Reshaping a nanobody against a STAS/SEC14 domain-containing protein

The binder covers a largely helical surface on a STAS/SEC14 domain-containing protein from Xanthomonadaceae, where leucines and aromatic side chains lie among a few polar ones. All structures and binding outcomes here are computed predictions, and none comes from an assay.

Target sequence: MYEPLPSADHIGAYRFTGTLDRADYDACIADVEARLQRHGRIGIYCELDGFTGLTLPALGRDLEYAWRNFGQYHRFARVAVVTTPGFVAGMTQFASHFLPNTEVKVFAPDARVMAQNWVTDFDPEQDSADAD

Starting nanobody: QVQLQESGGGLVQPGGSLRLSCAASGSIDSIVASGWYRQVPGKERELVATIFISGGTNFADSARGRFTISRGNAKNTVYLQMNNLKPEDTAVYYCWSLTALGGFTFTWGQGTQVTVSS

This is the structural model for those sequences.
Amino acid sequence: MYEPLPSADHIGAYRFTGTLDRADYDACIADVEARLQRHGRIGIYCELDGFTGLTLPALGRDLEYAWRNFGQYHRFARVAVVTTPGFVAGMTQFASHFLPNTEVKVFAPDARVMAQNWVTDFDPEQDSADAD
Amino acid sequence: QVQLQESGGGLVQPGGSLRLSCAASGSIDSIVASGWYRQVPGKERELVATIFISGGTNFADSARGRFTISRGNAKNTVYLQMNNLKPEDTAVYYCWSLTALGGFTFTWGQGTQVTVSS
Repeated sequence: MYEPLPSADHIGAYRFTGTLDRADYDACIADVEARLQRHGRIGIYCELDGFTGLTLPALGRDLEYAWRNFGQYHRFARVAVVTTPGFVAGMTQFASHFLPNTEVKVFAPDARVMAQNWVTDFDPEQDSADAD
Repeated sequence: QVQLQESGGGLVQPGGSLRLSCAASGSIDSIVASGWYRQVPGKERELVATIFISGGTNFADSARGRFTISRGNAKNTVYLQMNNLKPEDTAVYYCWSLTALGGFTFTWGQGTQVTVSS
């Protein structure tokens, strides 16, 4: 289940619970793409809730769909993930390994306000390609 | 934990072929995606090929149509078949895996050198 959250215009804020269907992914992608049309770089704030009950095949299919249908990852300045500690450690390593201009941080569920403040605190008009 | 070991690199002439292998050990049943990336010294890492637990694949534009990725019958080995190799393909090639066991963990191997020159 996908739920958009209130956020600043340069921030896509989302809550994901349980499993996502194609309509959920398409709605999230559309919101992100709309913000990228208005800003050079954006932040992503996401809350992962209820993923502890998912099977490995379901997790793999979710990752594959996102991977195939979402090609603008290099324009994310910051990504804040609110989830159980350690749950996405491999994804933060992956991002740091391949996306040198993207900062990824994981926050515990009781640190949502800190996560929202951190993900918003960058200049959305500074293009990472121009900074190279 | 998953441990990865690459093999099959070497020297090849332009237009030639190589097959890279990646042997996985440890918690291999937890792997949800595997693949290859390459690095030329002084340059950023490039994702080359990905194979998902579903069997679906994805390739970098530079590799599409020339490379294929597959998994062995026991699913503990991933292969990268590289055809029509070009000097620009010269790099250290790393196998990687993403596991989902209580959380996501990203792991890569020690790398294998591929050199394409006449």

Numbering runs sequentially along each chain, without an antibody scheme. The binder's CDR1 and CDR2 face the target stretch from L56 to R68, CDR3 lies mainly along target F87 to F98, and the framework gathers around target H97. Mutations are always in the binder, and each mutant is compared with the parent sequence, the best design up to that point.

1. L98V+F104Y alters CDR3, where L98 grazes target L63 and M91. F104 rests against target L59, F87, V88 and M91, with backbone hydrogen bonds to F87 and G90. Predicted affinity falls sharply, and no reliable complex emerges. A hydroxyl may suit this greasy patch poorly, though the shorter valine could also be responsible.

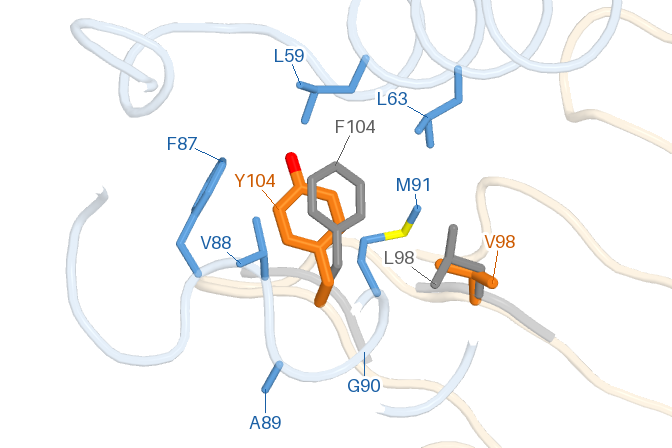
L98V+F104Y on the parent's pose near target L59, F87 and M91, with old side chains gray, new ones orange and target residues blue. Each close-up shows one of several predicted models, with close polar atoms joined by dashes; the discussion ignores those that don't recur across predictions.

2. S54T+F104P changes a CDR2 serine that hydrogen-bonds to target E64, along with the same CDR3 phenylalanine. The mutant scores about level with the parent sequence, which is kept. T54 only brushes E64, and P104 makes no lasting contact, but binder L98 and T105 now engage target G90. These gains may offset the losses, suggesting that the ring at 104 is dispensable.

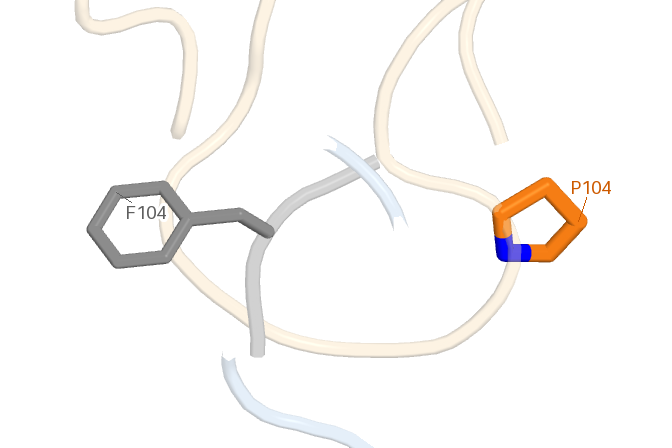
F104P with the old binder laid onto the new pose, where no target residue is near enough to be drawn.

3. I53L+G102D replaces a CDR2 isoleucine lying against target G60 and a CDR3 glycine that skims target F87. The pair is expected to reduce affinity greatly, and the binder cannot be placed with confidence. Aspartate brings charge beside a hydrophobic ring and restricts the backbone, a plausible cost, although neither mutation is tested alone.

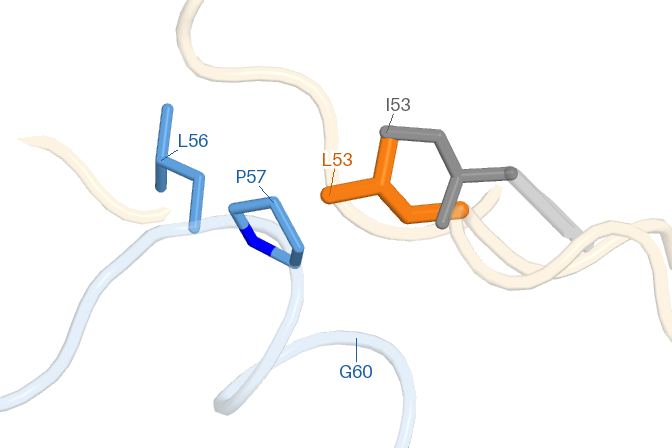
I53L beside target L56, P57 and G60.

4. F104P+F106W revisits position 104, by target F87 and M91, and enlarges a CDR3 ring nestled among target G90, Q93, F94, H97 and F98. This mutant scores far below the parent sequence, with no dependable pose. Because mutant 2 tolerates F104P, suspicion falls on the tryptophan, which may be too large for its site.

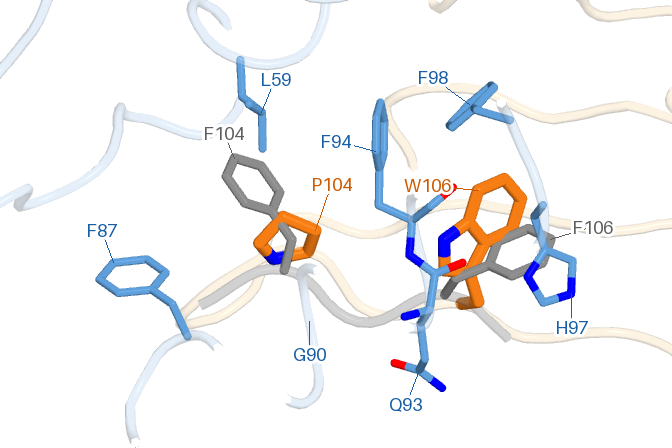
F104P+F106W near target F87, Q93, F94, H97 and F98.

5. N58D+F104G puts an acid at a CDR2 position touching target W67 and removes the side chain that covers target L59, F87, V88 and M91. Predicted affinity rises, and the mutant becomes the parent sequence. D58 adds a hydrogen bond to W67, as suits a carboxylate beside an indole NH, while G104 keeps a backbone bond to target G90. Binder L98 now meets G90, and the backbone of binder F106 bonds to target Q93. Glycine may let the loop settle closer, but either mutation could supply the gain.

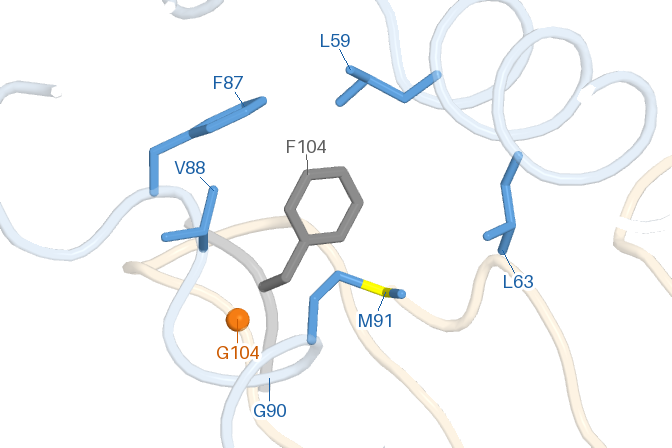
F104G near target L59, F87, V88, G90 and M91.

6. T50M+F106T lengthens a CDR2 residue that sits against target W67 and shrinks the ring beside target F94, H97 and F98. Modelled affinity drops steeply, leaving the binding mode uncertain. Threonine probably cannot fill the aromatic site, and methionine may crowd W67.

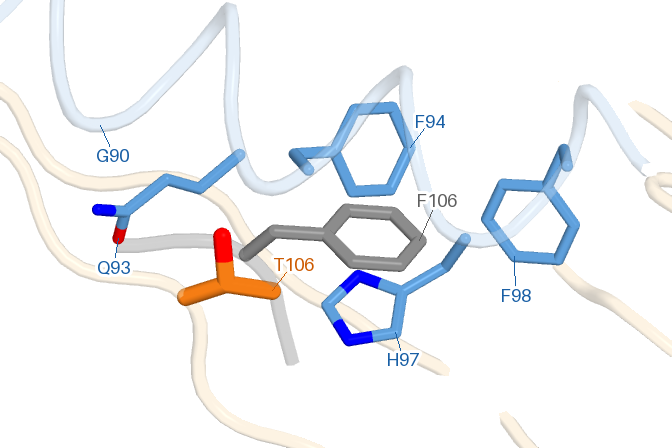
F106T among target G90, Q93, F94, H97 and F98.

7. V32L+F52A+G104F involves CDR1 V32, which touches target L56, G60 and L63, and CDR2 F52, which lies across target L63, E64 and W67. It also restores the ring at 104, where glycine bonds to target G90. The mutant scores far below the parent sequence and finds no convincing pose. Since the starting design accommodates F104, losing the broad face of F52 seems a likelier cause, with V32L unresolved.

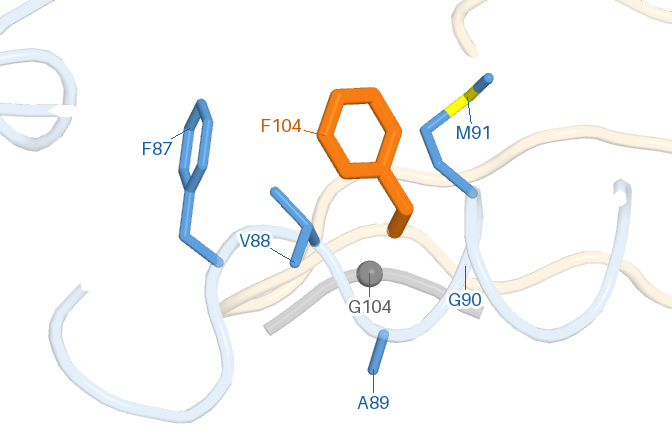
G104F on the parent's pose, near target F87, V88, G90 and M91.

8. I53L+L101G changes binder I53, now against target L56 and G60, and strips a CDR3 leucine that also meets L56. Predicted affinity falls a long way, and no trustworthy complex forms. Glycine gives up a hydrophobic contact and may loosen the loop. I53L has now appeared in two poor mutants, but never alone.

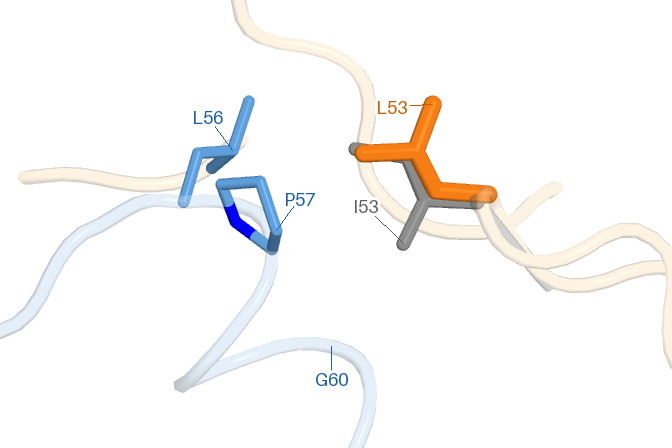
I53L on the parent's pose, beside target L56, P57 and G60.

9. W96R+L98F alters two CDR3 residues, W96 against target W67 and F94, and L98 against target G90 and M91. These mutations are expected to reduce affinity severely, and the model settles on no clear arrangement. Arginine would put a charge between aromatic rings, while phenylalanine may need more room than the helix allows.

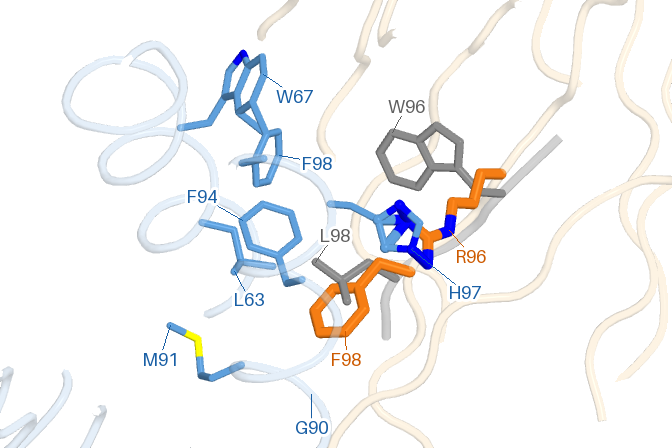
W96R+L98F near target W67, G90, M91 and F94.

10. S54D+T105N+F106W changes the binder's hydrogen-bond partner for target E64, a CDR3 threonine that grazes target G90 and Q93, and the ring beside target F94. The mutant scores far below the parent sequence, without a reliable pose. Aspartate could repel E64, and tryptophan at 106 again accompanies a large loss.

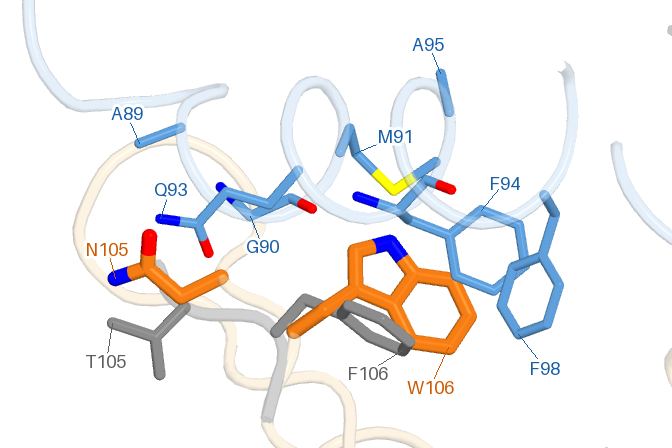
T105N+F106W on the parent's pose, near target G90, Q93, F94 and F98.

11. S30E+F106L pairs a CDR1 position that scarcely reaches target L56 with the ring that spans target G90 to F98. Predicted affinity falls, though the complex holds together. E30 stays peripheral. L106 retains target Q93, F94 and H97 but loses G90 and F98, and binder L98 slips off target M91. Leucine seems to fill the site only partly.

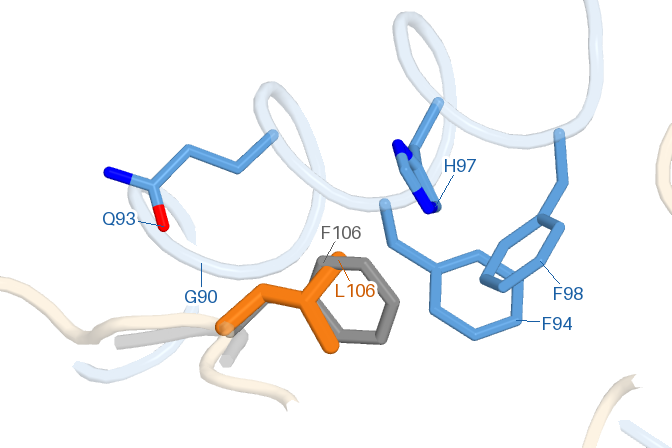
F106L among target G90, Q93, F94, H97 and F98.

12. I31T+V32I+I53L changes CDR1 I31, which brushes target L56, and two residues that press against target L56 and G60, with V32 also reaching L63. The combination is expected to enhance affinity and is carried forward as the parent sequence. T31 remains marginal, I32 keeps the same partners, and L53 holds L56 but leaves G60. Binder F52 loses target L63. These contacts do not explain the gain. I53L is evidently acceptable here, which points toward G102D and L101G in mutants 3 and 8.

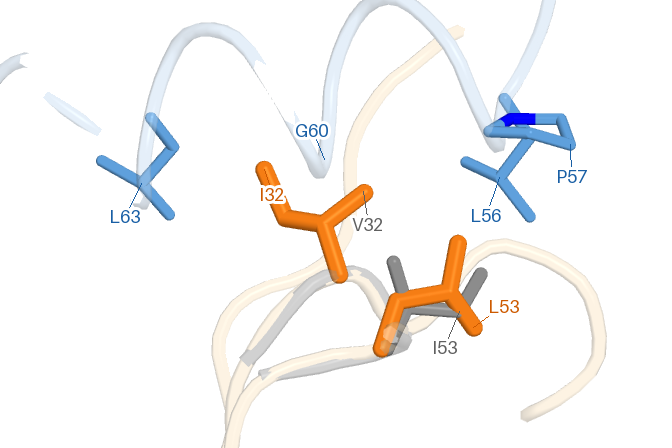
V32I+I53L beside target L56, P57, G60 and L63.

13. F52I+G104K replaces the ring lying on target E64 and W67 and the glycine whose backbone bonds to target G90. Computed affinity drops heavily, and the binder's position becomes uncertain. As in mutant 7, losing the flat face at 52 may matter, though lysine could also disturb the loop's close approach.

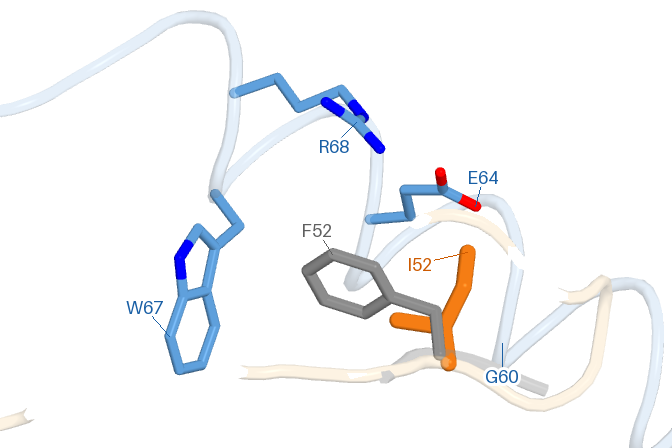
F52I on the parent's pose, near target G60, E64, W67 and R68.

14. I32F+L98F+F106N puts rings where binder I32 meets target L56, G60 and L63 and where binder L98 meets target G90 and M91. It also makes position 106 polar, beside target F94 and F98. The mutant scores far below the parent sequence, with no credible complex. Crowding at the first two sites and an underfilled third are all plausible.

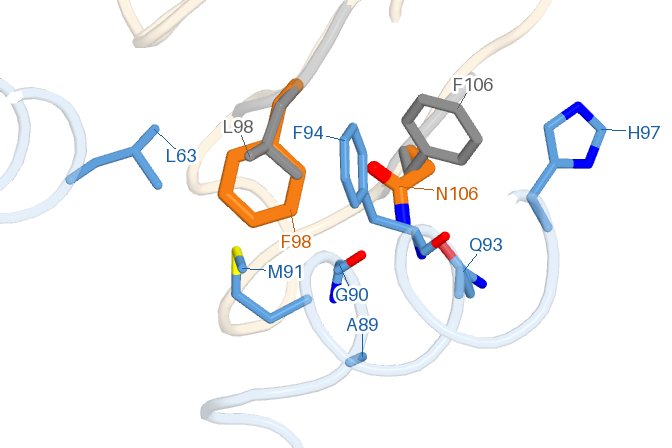
L98F+F106N on the parent's pose, near target G90, M91, F94 and H97.

15. D29K+A100P reverses a CDR1 charge at the fringe of target L56 and changes a CDR3 alanine that lightly touches target L56 and L59. Predicted affinity rises, making this the parent sequence. K29 stays at the edge, whereas binder P100 sits against target L59 and M91, with modelled backbone hydrogen bonds to G90 and M91. Binder I32, L98 and L101 gain target L59, F94 and V88 respectively, while F106 releases G90. Proline may brace the loop in a well-fitting shape, although the charge reversal could contribute.

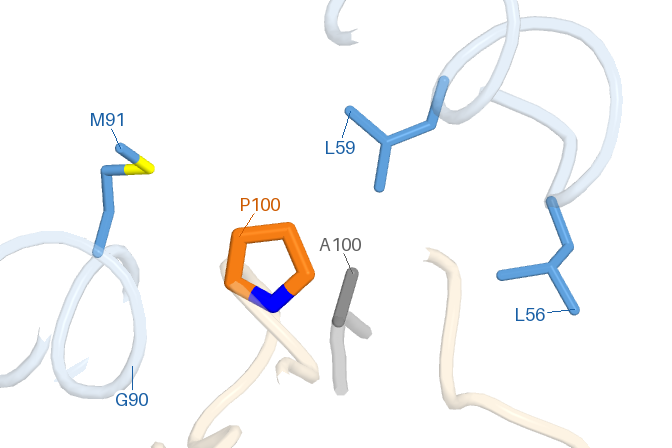
A100P near target L56, L59, G90 and M91.

16. L53F+W96L+F106L enlarges the residue touching target L56, shrinks the one against target W67 and F94, and removes the ring beside target H97 and F98. Predicted affinity falls far, and no firm pose remains. F106L already accompanies a loss in mutant 11, and trimming W96 too may hollow out the aromatic center.

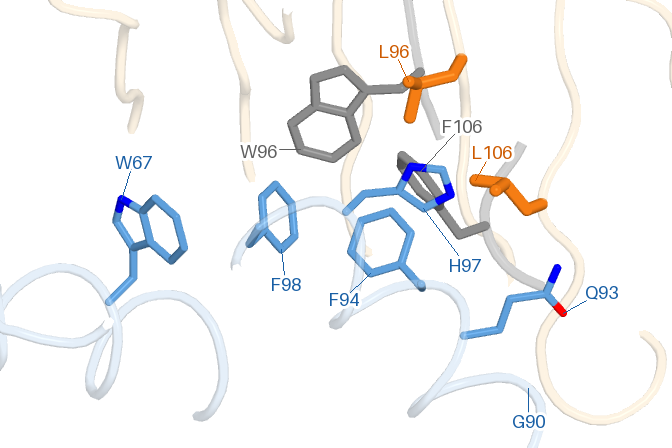
W96L+F106L near target W67, F94, H97 and F98.

The best design is mutant 15, which carries D29K+I31T+V32I+I53L+N58D+A100P+F104G. It scores far above the starting nanobody in predicted affinity, and its interface is modelled with confidence.

Final sequence: QVQLQESGGGLVQPGGSLRLSCAASGSIKSTIASGWYRQVPGKERELVATIFLSGGTDFADSARGRFTISRGNAKNTVYLQMNNLKPEDTAVYYCWSLTPLGGGTFTWGQGTQVTVSS

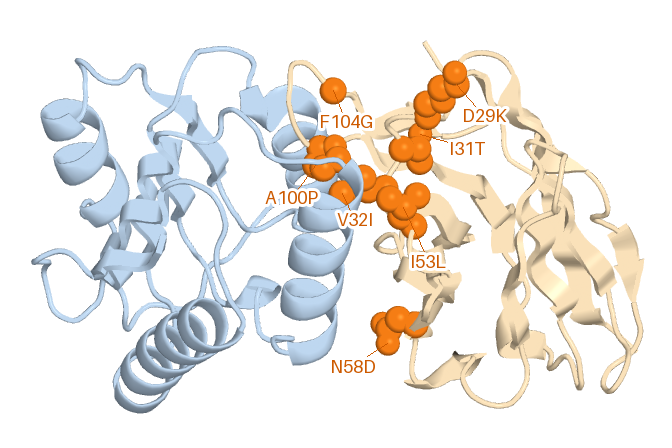
The final complex, with the target pale blue, the binder pale orange and side chains that differ from the start as orange spheres.

The predictions favor a binder that matches target W67, F94, H97 and F98 with aromatics of its own: F52, W96 and F106 in the CDRs, backed by framework Y37 and W108, with L47 and R45 alongside. Around target L56, L59, F87 and M91, they favor medium aliphatic side chains at binder 32, 53, 98 and 101, and proline at 100. Binder glycines 102 to 104 bring the backbone close enough to bond with target G86, F87 and G90. Polar anchors come from binder S54 to target E64, the T57 backbone to R68, D58 to W67, and Y37 and R45 to H97.

The changes to avoid appear to be resizing the ring at 106, removing those at 52 and 96, adding rings at 32 or 98, and placing charge against the hydrophobic patches or an acid opposite target E64. Every mutant combines mutations, so these preferences remain inferences.